# Fitting a nanobody to the side of a four helix bundle

The side of a helical bundle poses a mixed chemical problem. Hydrophobic and aromatic side chains lie beside charged residues and loops with exposed backbone, so a binder has to cover the greasy parts without burying polar groups that have no partner. The target here was a four helix bundle protein from Candidatus Woesebacteria, and the binder was a nanobody (VHH) of 122 residues. Every structure and every verdict on binding came from computation, and none was measured.

Target sequence: MSSSFGGIPRSLERGGCHKITKKFPKDELYGVISQLRRASSSVPANIVEGFYRHSTKELINFLFNARGSTGEVIYFLLLSKDLGYIDQERYIKMREKCELLAMSINALINSLNKK

Starting nanobody: QVQLVESGGGSAQPGGSLRLSCAVSGSTSNILFAGWFRQAPGKQRELVARIIREDGATNYADSVKGRFTISRDNGWNTVYLQSNSLKPEDSAVYYCNVVTAYDGFWYLEAYWGQGTQVTVSS

In silico complex, binder last:
Amino acid sequence: MSSSFGGIPRSLERGGCHKITKKFPKDELYGVISQLRRASSSVPANIVEGFYRHSTKELINFLFNARGSTGEVIYFLLLSKDLGYIDQERYIKMREKCELLAMSINALINSLNKK
Amino acid sequence: QVQLVESGGGSAQPGGSLRLSCAVSGSTSNILFAGWFRQAPGKQRELVARIIREDGATNYADSVKGRFTISRDNGWNTVYLQSNSLKPEDSAVYYCNVVTAYDGFWYLEAYWGQGTQVTVSS
Repeated sequence: MSSSFGGIPRSLERGGCHKITKKFPKDELYGVISQLRRASSSVPANIVEGFYRHSTKELINFLFNARGSTGEVIYFLLLSKDLGYIDQERYIKMREKCELLAMSINALINSLNKK
Repeated sequence: QVQLVESGGGSAQPGGSLRLSCAVSGSTSNILFAGWFRQAPGKQRELVARIIREDGATNYADSVKGRFTISRDNGWNTVYLQSNSLKPEDSAVYYCNVVTAYDGFWYLEAYWGQGTQVTVSS
């Protein structure tokens, strides 16, 4: 479904990083742009990989990896703000989205560990 | 939002069969995966079977391979677990699970049913 939600712009696809990096200087193509896009793509890649595994333990390990990649996204967003490529308001919005994603991943891990 | 209700549990003799159903209500278009988990008293919840929306691939716990089959209808409104050749070790509460994704997989939501009991006589 094409999502034209009032609160979730399409430009935030692939963890929201693809759109914002289009405005970064071209000499960052193999630097900050590449790293931010790699980290943001790694989040769903790990989640999907985990769901192709047949044990709960393997699934949880991939969910931990996805959570780690979410932290990497936060780091490169902070770097992008410090270098002046995004402003503080954009950084805070994106960081909060990453924190919500990490909370969702944690909730899934916890539900898989219930006794 | 998605809501899940399991049915089809109950008692079986060793070697018997049960067909579990999971009614999925709400928006199903963003489902990535559906699966069945089970939990026996004092044990962790473990994967039984999972089916991937994109390619229909299935995955099974080693303990149920060849005995259990996961499936779904074309609209993903019902997810099934056909449980054959049941053993006492299969006794557990069985939970349906659905994971949805939005915004390029940046918003993930896991849904669980309330569970249905399967009891196989020892």

Residues were numbered sequentially along each chain, without an antibody numbering scheme. Each round made one swap in the current lead, the best design up to that point, and was judged against it.

## The CDR3 loop

Round 1 changed leucine 108 to proline, and predicted binding was reduced. This CDR3 leucine had rested against the target's Ile47 and Leu101, whereas the variant could not be placed reliably. Proline has less reach and restricts the backbone, either of which could have disturbed the fit.

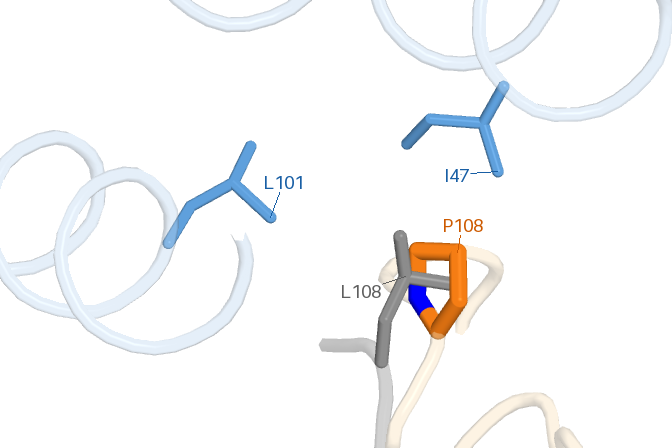
Leucine 108 to proline near Ile47 and Leu101, with the variant overlaid on the earlier pose (old side chain gray, new one orange, target residues blue). In every panel, a dashed line is a polar contact in that particular model; the text counts only contacts that most of the models share.

In round 2, leucine 108 to lysine was also expected to reduce affinity. Again no trustworthy pose emerged. Lysine is long enough to reach the target's Ile47 and Leu101, but a charge was probably unwelcome on that hydrophobic patch. Leucine stayed.

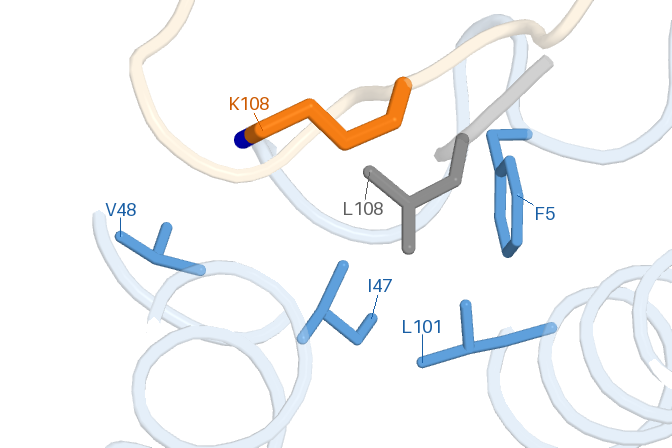
Leucine 108 to lysine, with target Phe5, Ile47, Val48 and Leu101.

Round 3, glycine 104 to arginine, left predicted binding essentially unchanged. The glycine had only grazed the target's Arg14 and Gly15, and the arginine found no consistent partner. With so little contact here in this pose, there was apparently little to lose. The swap was not kept.

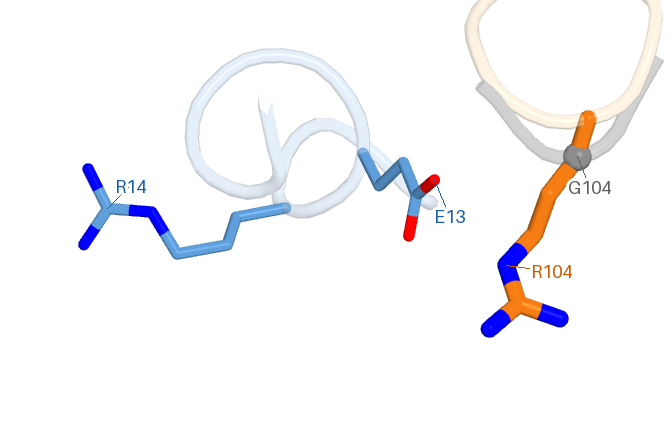
Glycine 104 to arginine beside target Glu13 and Arg14.

## The aromatic patch and the CDR3 tryptophan

With arginine 50 to tyrosine in round 4, predicted binding was greatly improved. The CDR2 arginine had lain against the target's Phe51 and hydrogen bonded to the backbone of Phe51 and Arg53. Tyrosine kept only the packing, while the binder's Asn59 gained a bond to the Phe51 backbone. A neutral ring probably suited this aromatic surface better than a partly buried charge. The variant became the current lead.

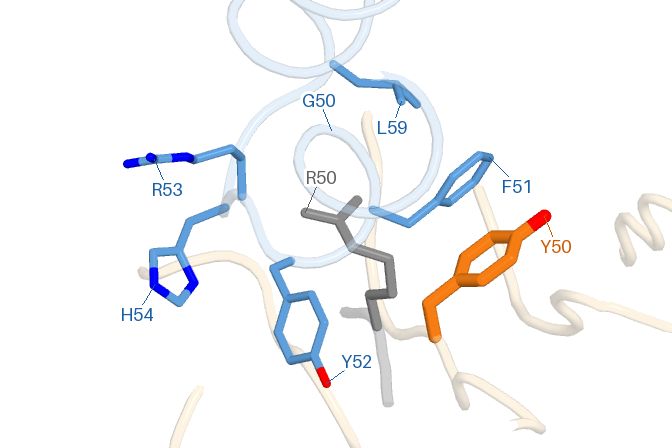
Arginine 50 to tyrosine, with target Phe51, Tyr52, Arg53, His54 and Leu59.

Round 5 took tryptophan 106 to phenylalanine, which reduced predicted binding. In CDR3, the tryptophan had touched the target's Gly15, Lys97 and Cys98 and hydrogen bonded to the Gly15 backbone. Phenylalanine, smaller and lacking the ring NH, reached only Lys97, so lost coverage was a likely cause.

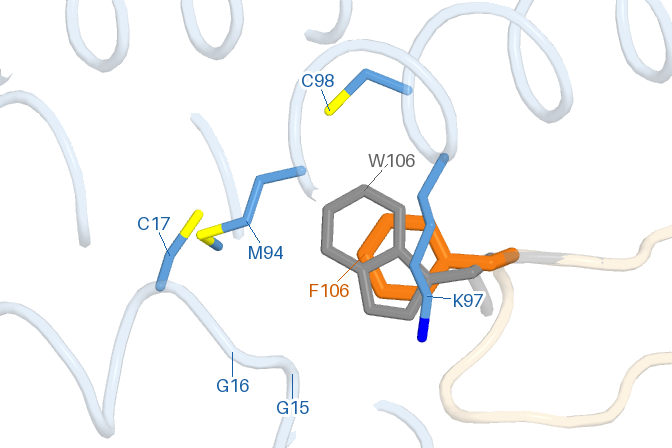
Tryptophan 106 to phenylalanine, with target Gly15, Met94, Lys97 and Cys98.

After asparagine 59 to leucine in round 6, predicted binding was about the same. The CDR2 asparagine had hydrogen bonded to the target's His54 and to the backbone from Phe51 to Arg53, and had leaned on Tyr52. Leucine retained only the Tyr52 contact. Those bonds therefore seemed dispensable in this design, given a neutral replacement of similar size. Asparagine remained.

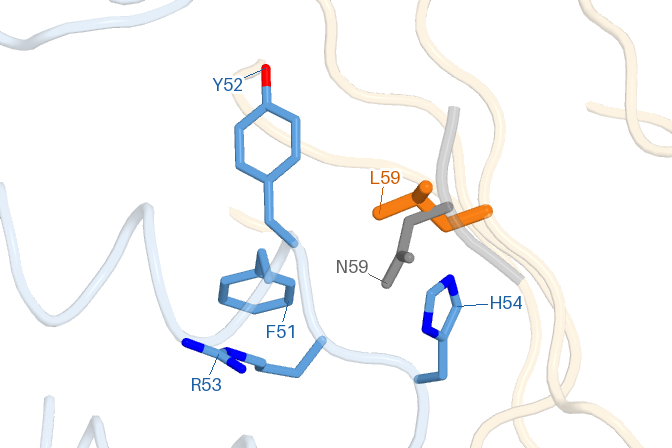
Asparagine 59 to leucine beside target Phe51, Tyr52, Arg53 and His54.

Round 7 replaced a CDR1 residue, phenylalanine 33 to valine, and was expected to enhance affinity. The ring had touched the target's Ile47, Val48 and Phe51, while valine met only Phe51. However, the binder's Leu32 now reached Phe51 too, and its Leu108 regained Ile47 while leaving Leu101. The smaller side chain may have let its neighbours settle more comfortably. This design, carrying Tyr50 and Val33, became the current lead.

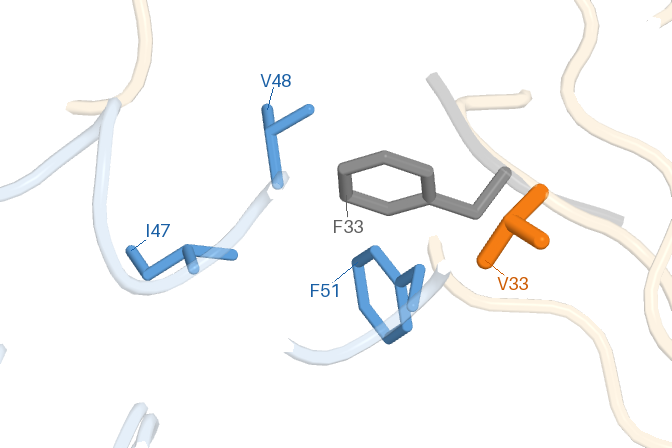
Phenylalanine 33 to valine, with target Ile47, Val48 and Phe51.

Predicted binding was reduced by tyrosine 50 to phenylalanine in round 8. The tyrosine had by then been touching both Phe51 and Leu59 of the target. Phenylalanine missed Leu59, and the binder's Leu32 came off Phe51. No hydrogen bond had been seen for the hydroxyl, so its value may have lain in extra reach or in positioning the ring.

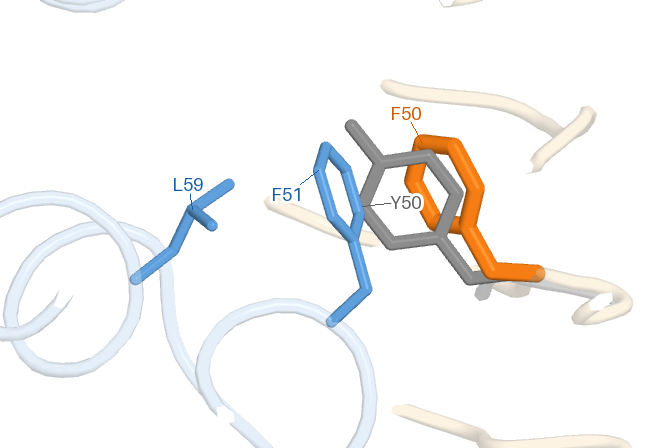
Tyrosine 50 to phenylalanine, with target Phe51 and Leu59.

## Where the CDRs meet the target's loops

Round 9, glycine 104 to glutamate, sharply reduced predicted binding. In the current lead, this glycine formed a backbone hydrogen bond with the target's Leu12. Glutamate contacted Gly15 and bonded to the Gly16 backbone instead, while the binder's Phe105 lost target Ile47 and its Trp106 lost target Met94. Arginine had been tolerated before the Leu12 bond appeared, suggesting that glycine mattered once the loops sat this close.

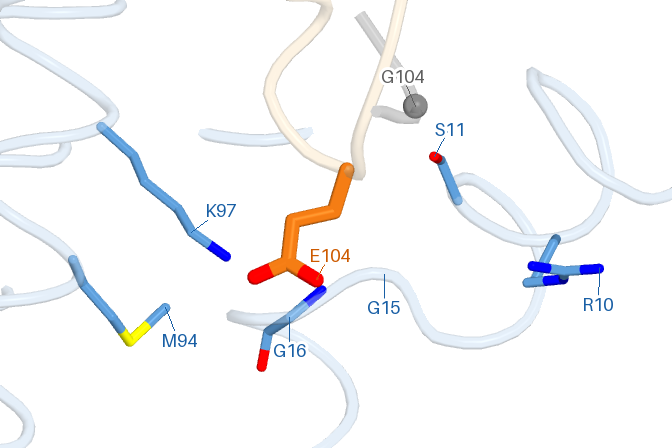
Glycine 104 to glutamate, with target Arg10, Ser11, Gly15, Gly16, Met94 and Lys97.

In round 10, asparagine 59 to tyrosine was expected to reduce affinity greatly. The asparagine had touched the target's Tyr52 and bonded to the backbone of Phe51 and Arg53, but the variant had no dependable pose. Since leucine had been accepted earlier, bulk seemed a likelier cause than lost hydrogen bonds.

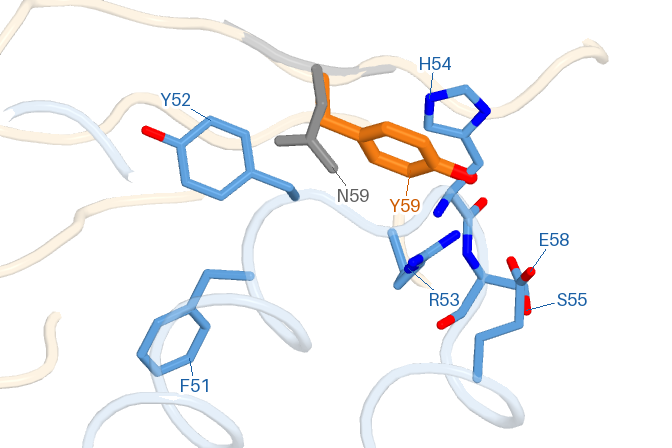
Asparagine 59 to tyrosine, overlaid on the earlier pose near target Phe51 to Ser55 and Glu58.

Asparagine 59 to tryptophan, in round 11, likewise brought a large drop in predicted binding. No convincing complex was obtained, so the new contacts could not be read. The result fitted the idea that the space beside the target's Tyr52 was too tight for a large ring.

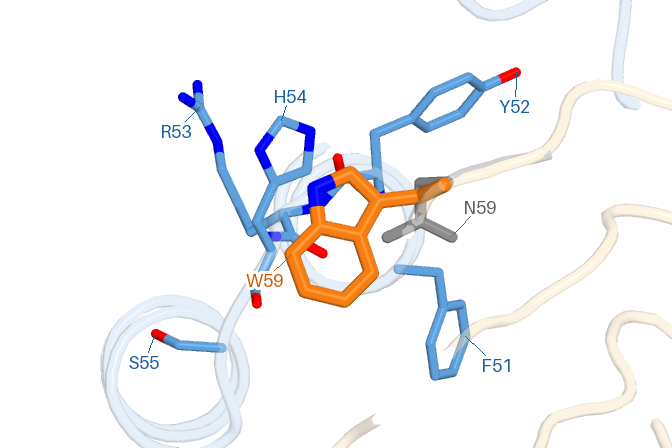
Asparagine 59 to tryptophan, overlaid on the earlier pose near target Phe51 to Ser55.

Round 12 changed glutamate 54 to proline, and predicted binding fell steeply. This CDR2 glutamate had rested on the target's Gly7, whereas proline made no lasting contact. So modest a loss hardly explained the outcome, and proline may have strained the CDR2 turn.

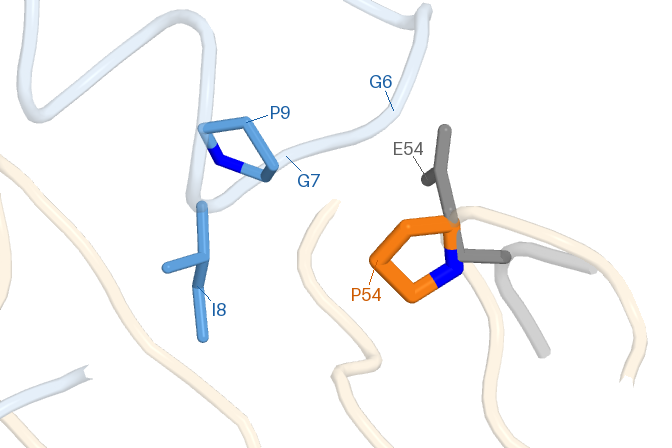
Glutamate 54 to proline beside target Gly6, Gly7, Ile8 and Pro9.

## CDR3 between loop and helices

Round 13 repeated tryptophan 106 to phenylalanine, now in the Val33 design, and predicted binding was strongly reduced. Tryptophan had spanned the target's Leu12, Met94, Lys97 and Cys98, but phenylalanine held only Leu12 and Lys97. No hydrogen bond from this residue was at stake this time, which pointed to the breadth of the double ring as its main asset.

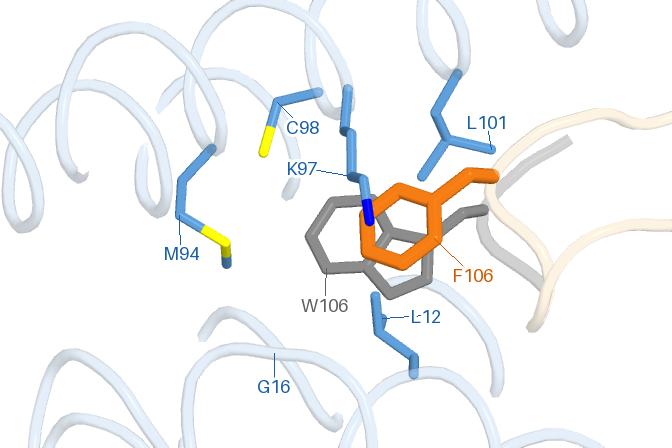
Tryptophan 106 to phenylalanine, with target Leu12, Met94, Lys97, Cys98 and Leu101.

Aspartate 103 to glycine was expected to reduce affinity in round 14. The aspartate had formed a salt bridge with the target's Lys97, and glycine had no persistent contact. Losing the charge pair was the simplest explanation, although added flexibility in CDR3 could have contributed.

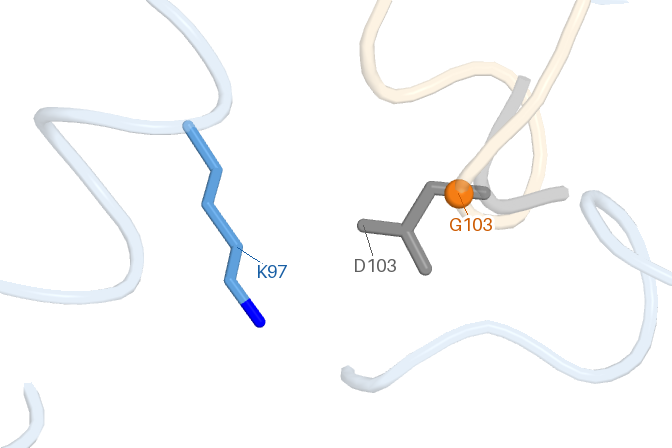
Aspartate 103 to glycine, with target Lys97.

In round 15, glycine 104 to serine left predicted binding much reduced. Serine merely brushed the target's Ser11 and Leu12, without the backbone bond to Leu12, and the binder's Trp106 again lost target Met94. That even a small neutral side chain did this suggested that the lead's pose needed glycine's compactness or backbone freedom.

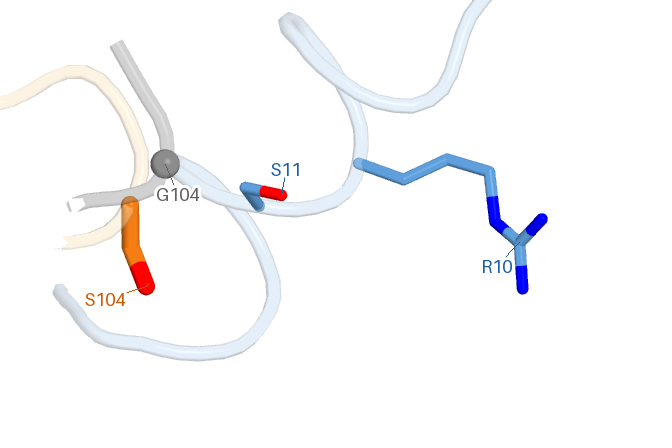
Glycine 104 to serine beside target Arg10 and Ser11.

Round 16 took phenylalanine 105 to asparagine and lowered predicted binding. The ring had nestled among the target's Ile8, Pro44, Ile47 and Val48, none of which the asparagine held steadily. A short polar amide was probably a poor match for this hydrophobic cluster, even though the binder's Leu32 picked up Ile8.

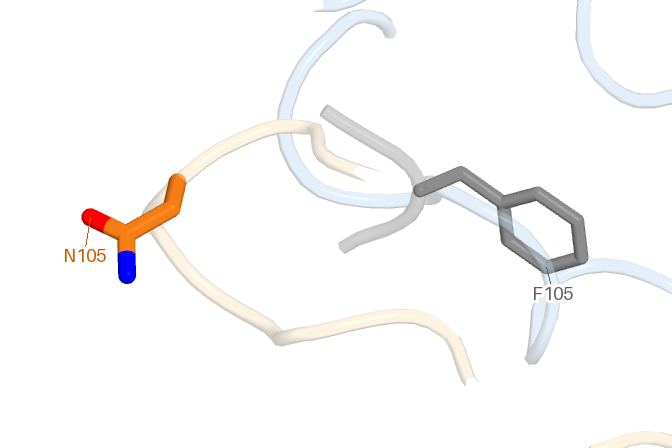
Phenylalanine 105 to asparagine, with the old binder overlaid on the new pose and no target residue near enough to draw.

## CDR2 against the target backbone

With asparagine 59 to aspartate in round 17, predicted binding was greatly reduced. The variant could not be positioned with confidence. Aspartate matches asparagine in size but cannot donate side-chain hydrogen bonds, and its negative charge would face the backbone carbonyls of the target's Phe51 and Arg53. Because neutral leucine had been tolerated, the charge was the likelier fault.

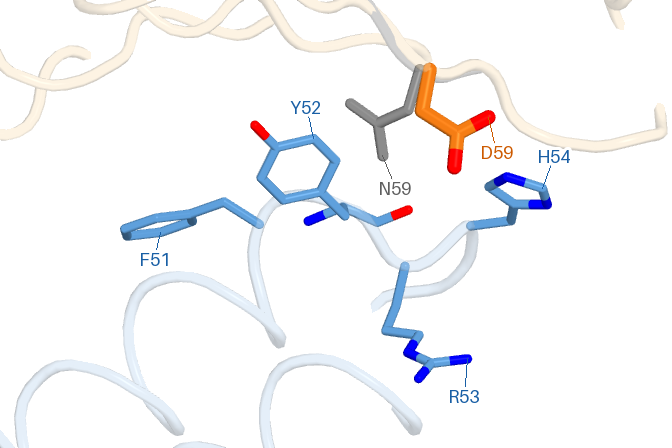
Asparagine 59 to aspartate, overlaid on the earlier pose near target Phe51, Tyr52, Arg53 and His54.

## What this target asks of a binder

The best design was the lead from round 7, which combined arginine 50 to tyrosine with phenylalanine 33 to valine. Its predicted binding was greatly improved over the start, although its modelled interface was only moderately confident.

Final nanobody: QVQLVESGGGSAQPGGSLRLSCAVSGSTSNILVAGWFRQAPGKQRELVAYIIREDGATNYADSVKGRFTISRDNGWNTVYLQSNSLKPEDSAVYYCNVVTAYDGFWYLEAYWGQGTQVTVSS

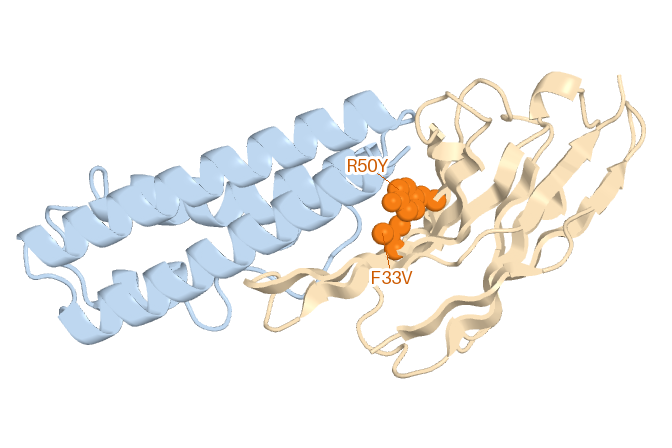
The final complex, with the target pale blue, the binder pale orange and the side chains changed from the start as orange spheres.

The predictions favored neutral packing around the target's Phe51: tyrosine at binder position 50, ahead of both arginine and phenylalanine, and a compact valine at 33. Beside the target's Tyr52, binder position 59 suited a medium, uncharged side chain, either asparagine or, in the earlier lead, leucine.

In CDR3, they favored Asp103 opposite the target's Lys97, Gly104 against its Leu12 backbone, and Phe105 in the cluster around its Pro44 and Ile47. The binder's Trp106 offered a broad ring spanning target Leu12, Met94 and Cys98, and its Leu108 added hydrophobic cover on target Ile47. The binder's framework residues Phe37, Gln39, Gln44, Arg45 and Trp112 met the target from Ser111 to Lys115, but were never varied.

In the binder, the predictions argued against large rings or a negative charge at 59, proline at 54 or 108, lysine at 108, smaller replacements at 103, 105 or 106, and glutamate or even serine at 104 once that backbone had paired with the target's loop.